Student: The target is a DUF3795 domain-containing protein with this sequence: MNKKSPIKPILIAYCGMNCAICFGYLRKKNKCPGCRSRKNISKPNSCYKCKIVVCSKRNTNGYKFCFSCGRHCLRLKQLDKRYRTKYNMSMLENLADIKRLGIKKFVKNEIKRWTCKKCGGTICVHKKYCYSCGK

The binder is a nanobody that starts as: EVQLVESGGGLVQPGGSLRLSCVGSGRGFSDSSVGWYRQAPGQEPEFLARISFNGFADYADSVKGRFTISRDLAKSTVYLQMDYLKPEDTAVYYCNAEDVRRGTNAWGQGTQVTVSS

A model of the two together, with the target as the first chain:
Amino acid sequence: MNKKSPIKPILIAYCGMNCAICFGYLRKKNKCPGCRSRKNISKPNSCYKCKIVVCSKRNTNGYKFCFSCGRHCLRLKQLDKRYRTKYNMSMLENLADIKRLGIKKFVKNEIKRWTCKKCGGTICVHKKYCYSCGK
Amino acid sequence: EVQLVESGGGLVQPGGSLRLSCVGSGRGFSDSSVGWYRQAPGQEPEFLARISFNGFADYADSVKGRFTISRDLAKSTVYLQMDYLKPEDTAVYYCNAEDVRRGTNAWGQGTQVTVSS
């Protein structure tokens, strides 16, 4: 049995990012609280003012995820391209999976994908290794 | 443009097994989500299984436990292993590659699976 994972629905961002595997969330100091948190104090400036987090269309319509918008805005395309090319992770694929499977099944899959097979800790998407054991 | 070719269909007895292959070519195949669907005459297409870009497999309830989807990136191939086949599994089986970045879908030509005594 894996240890209790930090990956929870609230940590899955509007754009499909899994904040629980982000360096900013996993680090010991100045921990980011996740993109859905109203607490801004530990968010990097680029995340605090992210056009998706502050998007009026998403907020006005109550969309839980950007797939409800029906289009891929420039910010979403840019994030997806960066993560696909640098971190082997896709915002657009995550959004498609959430839409098809629902958030609960998606989170179960994310736990399997990002839990270290050696120690049960969480793999960091930005570092490609487990933050608990360094593997 | 992604192009897909299915193979591995055929005639099999009830309880038997088949392994279908979906060979992909073209830019973006390795980045695509790939799914298997089937369609019997006069019916709507039925979703069976999909393997995400992230490597997650998902299955329709009707085939869960009997079908297994897998992907071999080196061979640019997605497989559907079908076990314990039943006559109601008789259909044309199609693979589909979805490139969510471009908003496009590619479909294969289909391969016939017939389960009969």

How does it sit on the target?

Tutor: It leans on its CDR2 and CDR3 loops. Numbering each chain sequentially, CDR2's Phe53 rests on target Met89, Ser90 and Glu93, while binder Asn54 and Phe56 meet target Arg113. Binder Arg50 and Asp58 lie by target Arg100, with Asp58 forming a salt bridge. In CDR3, Val100 touches target Leu92 and Glu93, and binder Arg101 meets target Arg84. All structures and outcomes here are computed predictions, not assay measurements.

Student: Binder Arg50 lies against target Arg100, positive beside positive. What does Arg50 to Asp do?

Tutor: The mutant scores below the starting design and cannot be placed reliably on the target. Reversing the charge looks attractive, but aspartate is also much shorter, so the arginine's reach may matter more than its repulsion.

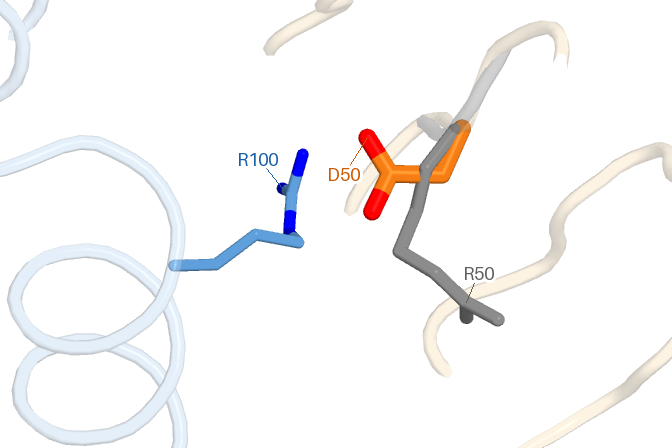
Binder Arg50 to Asp near target Arg100, laid onto the earlier pose, with the old side chain gray, the new one orange and target residues blue. Only one of the repeated predictions is pictured each time, with dashes for its possible hydrogen bonds; the discussion ignores those that don't recur across predictions.

Student: Binder Ser33, in CDR1, only grazes target Glu93. What about Ser33 to Asp?

Tutor: The predicted effect is negative, and no dependable binding position emerges. A larger side chain may fit poorly here, and an acid could also repel target Glu93.

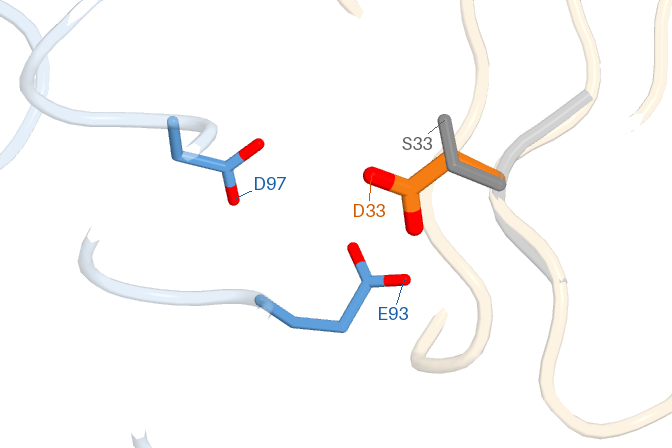
Binder Ser33 to Asp, laid onto the earlier pose, with target Glu93 and Asp97.

Student: And binder Phe53 to Asp, where the ring covers target Met89, Ser90 and Glu93?

Tutor: That is a poorer predicted binder than the start, with an uncertain placement. A small, charged group probably cannot replace the ring's broad nonpolar surface, especially beside acidic target Glu93.

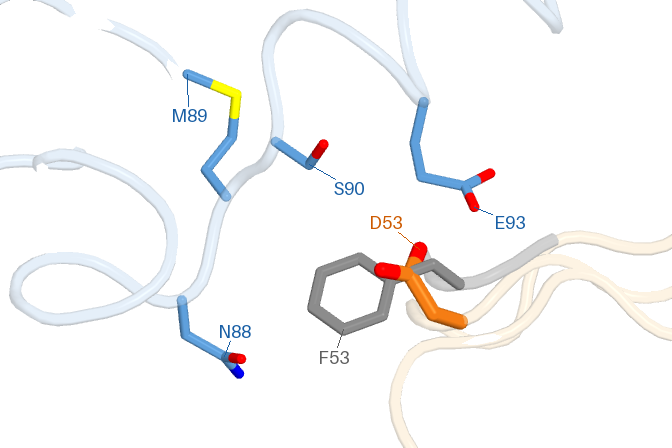
Binder Phe53 to Asp, laid onto the earlier pose, with target Asn88, Met89, Ser90 and Glu93.

Student: Binder Asp31 makes marginal contact with target Glu93. How does Asp31 to Tyr fare?

Tutor: It is predicted to bind more weakly than the start. Its position on the target is unresolved, and the aspartate's faint contact does not explain the loss.

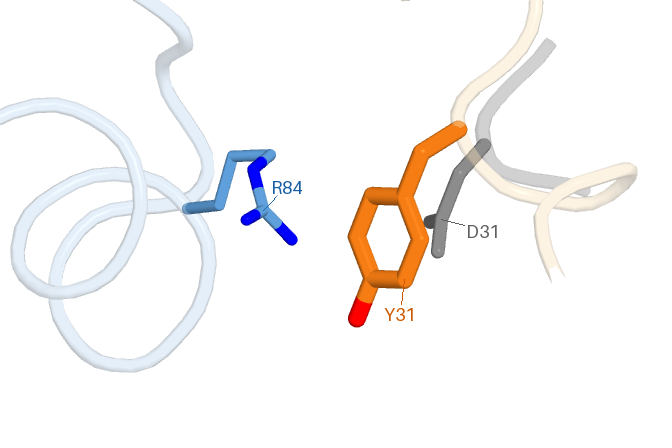
Binder Asp31 to Tyr, with target Arg84.

Student: What about binder Ser33 to Asn, at that light contact with target Glu93?

Tutor: It scores below the start, again without a trustworthy pose. Asparagine is neutral, so charge alone cannot account for both substitutions here. Limited room is a likelier shared cause.

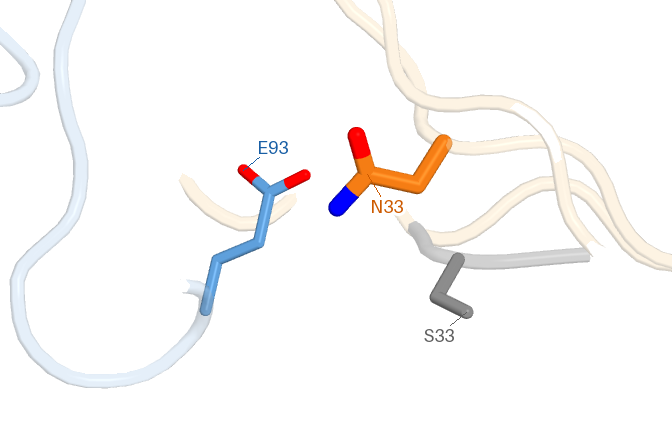
Binder Ser33 to Asn, with target Glu93.

Student: Binder Asn54 touches target Arg113 and hydrogen-bonds to it. What follows from Asn54 to Tyr?

Tutor: Predicted binding is about unchanged, so the start remains the best design so far. The tyrosine keeps both interactions and reaches target Asn88, while binder Asp58 gains a hydrogen bond to target Asn109. Extra contacts need not bring a net benefit.

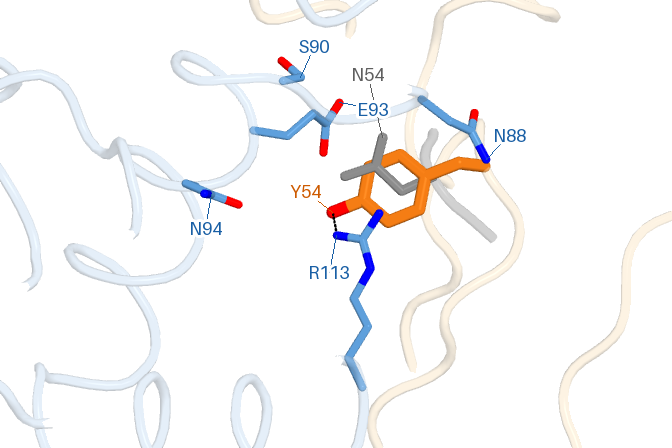
Binder Asn54 to Tyr, with the old binder laid onto the new pose, near target Asn88 and Arg113.

Student: Binder Phe56 lies against target Asn109 and Arg113. What does Phe56 to Asn do?

Tutor: This mutant scores above the start and becomes the best design so far. Asn56 retains only the contact with target Arg113, and binder Asp58 now sits near the like charge of target Asp97. Those contacts do not explain the gain, though a smaller polar residue may suit this polar patch.

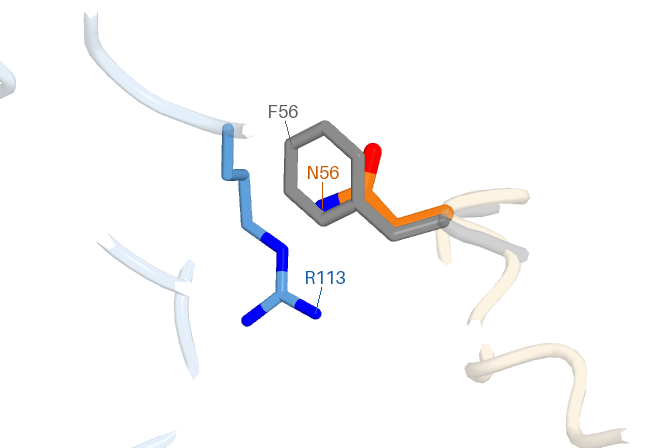
Binder Phe56 to Asn, with the old binder laid onto the new pose, beside target Arg113.

Student: With Asn56 carried forward, what about binder Ser52 to Arg? The serine just brushes target Glu93.

Tutor: The predicted effect is positive, and the substitution is kept. Arg52 lies along target Glu93 and Asn94, hydrogen-bonds to Asn94 and forms a salt bridge with target Asp97. Reaching this acidic patch with a long, positive side chain apparently outweighs sitting near target Arg113.

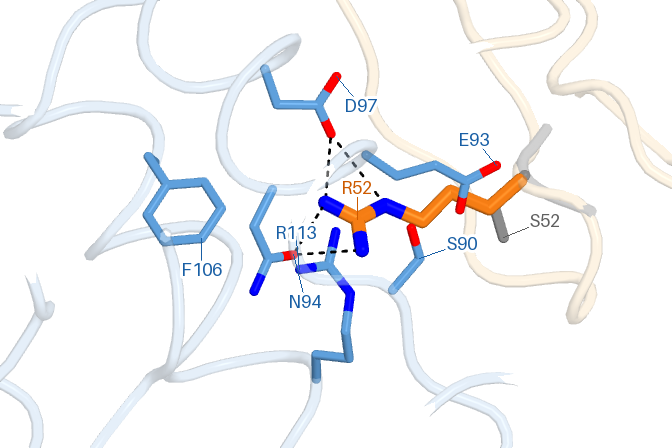
Binder Ser52 to Arg, with target Glu93, Asn94, Asp97 and Arg113.

Student: Binder Ser33 still skims target Glu93. How does Ser33 to Lys compare?

Tutor: It scores far below the best design so far, with no reliable placement. Acidic, neutral and basic replacements all lose here, and all are larger than serine, which suggests that size is the constraint.

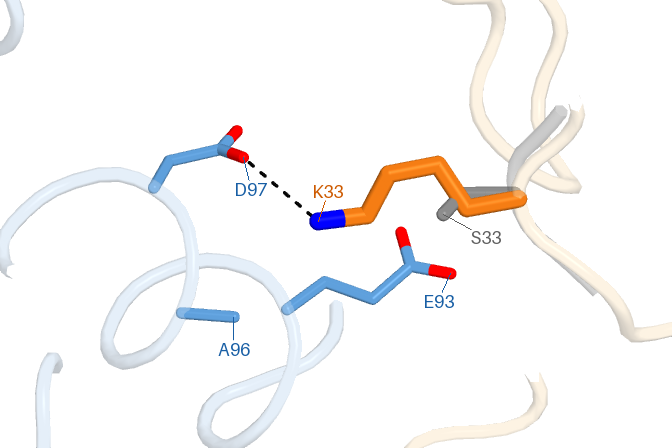
Binder Ser33 to Lys, with target Glu93, Ala96 and Asp97.

Student: Binder Arg101 rests against the similarly charged target Arg84. What about Arg101 to Lys?

Tutor: It scores about level with the best design so far, so arginine stays. Lysine still touches target Arg84, and binder Phe53 gains a backbone hydrogen bond to target Glu93. The close charge pairing eases, but these long, positive side chains seem largely interchangeable here.

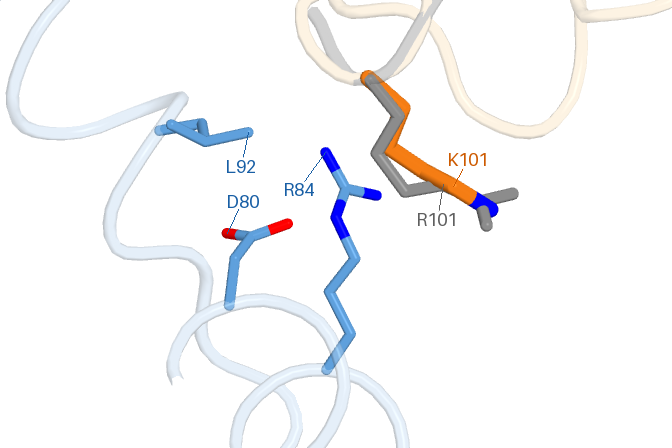
Binder Arg101 to Lys, with target Asp80, Arg84 and Leu92.

Student: Binder Asp58 now sits near target Asp97, touches and hydrogen-bonds to target Asn109, and forms a salt bridge with target Arg113. What does Asp58 to Tyr do?

Tutor: The mutant is predicted to bind far more tightly and becomes the best design so far. Tyr58 hydrogen-bonds to target Asp97 and Arg100 and rests against target Asp97, Leu101 and Asn109. Binder Arg52 also gains contact with target Arg113, and binder Phe53 a backbone hydrogen bond to target Glu93. Trading repulsion between acids for ring contacts and hydrogen bonds probably more than repays the lost salt bridge.

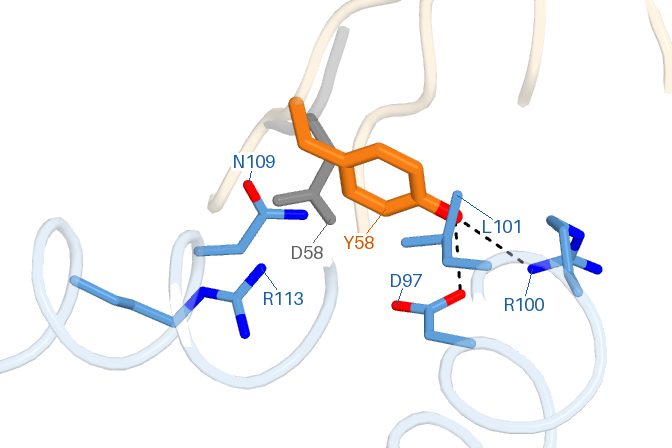
Binder Asp58 to Tyr, with target Asp97, Arg100, Leu101, Asn109 and Arg113.

Student: Binder Ala57 has no lasting contact with the target. And Ala57 to Thr?

Tutor: The predicted effect is roughly neutral, and alanine stays. Threonine makes no consistent contact either, which probably explains the indifference.

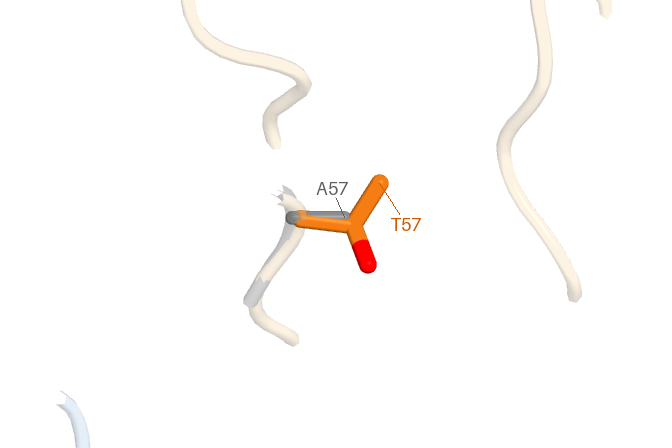
Binder Ala57 to Thr, with no target residue near enough to draw.

Student: Binder Arg52 now forms salt bridges with target Glu93 and Asp97, hydrogen-bonds to target Asn94 and touches target Arg113. What about Arg52 to Ile?

Tutor: It is a far poorer predicted binder than the best design so far, and its placement is uncertain. Isoleucine, like the original serine, lacks arginine's charge and reach, which this acidic patch appears to reward.

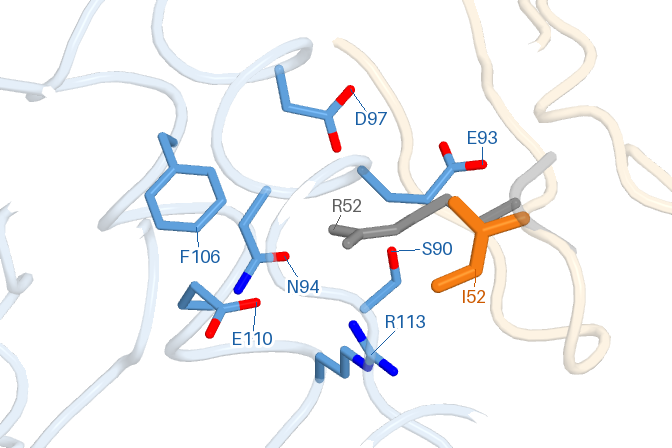
Binder Arg52 to Ile, with target Glu93, Asn94, Asp97 and Arg113.

Student: Binder Asn54 now hydrogen-bonds to the backbone of target Asn88. How does Asn54 to Arg fare?

Tutor: The predicted effect is strongly negative, so asparagine stays. Arg54 touches and hydrogen-bonds to target Asn88, but binder Arg52 loses its contact with target Arg113, and binder Phe53 loses target Met89. The arginine may unsettle its neighbours. Since tyrosine is tolerated in the starting design, charge or the changed surroundings could matter more than bulk alone.

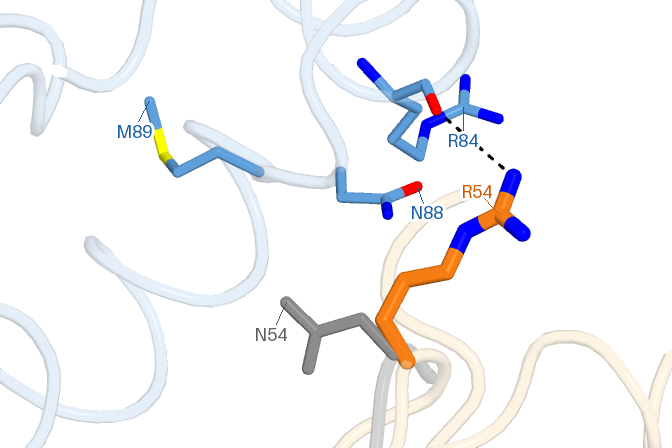
Binder Asn54 to Arg, with target Arg84, Asn88 and Met89.

Student: Binder Tyr58 hydrogen-bonds to target Asp97 and Arg100 and touches target Asp97, Leu101 and Asn109. What does Tyr58 to Phe do?

Tutor: It scores below the best design so far, so tyrosine stays. The ring keeps its contacts, but the hydrogen bonds vanish, and binder Arg52 loses its salt bridge to target Glu93 and its contact with target Arg113. Only the hydroxyl is removed, so that group likely contributes directly and helps seat the loop.

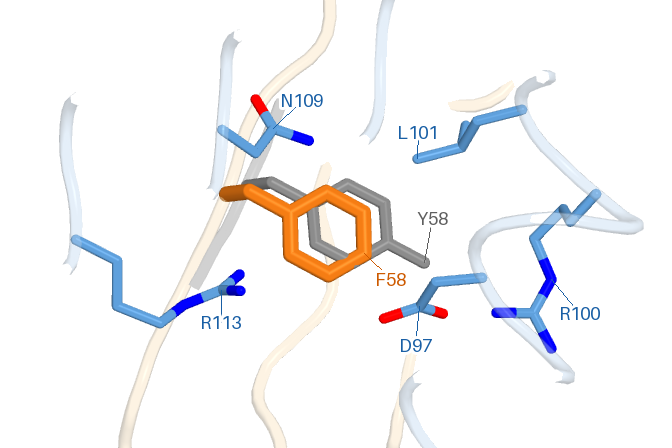
Binder Tyr58 to Phe, with target Asp97, Arg100, Leu101, Asn109 and Arg113.

Student: Which design comes out best overall?

Tutor: The nanobody combining Phe56 to Asn, Ser52 to Arg and Asp58 to Tyr. It scores far above the start, and its interface is predicted with confidence. Its sequence is: EVQLVESGGGLVQPGGSLRLSCVGSGRGFSDSSVGWYRQAPGQEPEFLARIRFNGNAYYADSVKGRFTISRDLAKSTVYLQMDYLKPEDTAVYYCNAEDVRRGTNAWGQGTQVTVSS

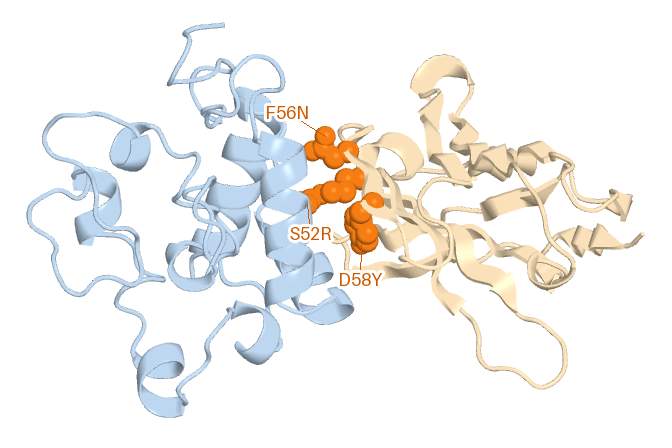
The final complex, with the target pale blue, the binder pale orange and side chains that differ from the start as orange spheres.

Student: So what does this target want from a binder?

Tutor: The predictions favor a CDR2 that engages the helical surface around target Glu93 and Asp97. That means a long, positive arginine at binder position 52 and a tyrosine at 58, whose ring meets target Leu101 while its hydroxyl bonds to target Asp97 and Arg100. They also favor keeping binder Phe53 over target Met89 and Ser90, and small, polar asparagine at binder positions 54 and 56.

Around that core, binder Val100 covers target Leu92 and Glu93, binder Glu98 pairs with target Arg100, and framework Asp61 pairs with target Lys105, although no mutant tests these contacts.

On the binder, the predictions disfavor enlarging Ser33, placing aspartate at 50, 53 or 58, and using tyrosine at 31, isoleucine at 52 or arginine at 54. A complementary charge appears to help only where the side chain has both the room and the reach to use it.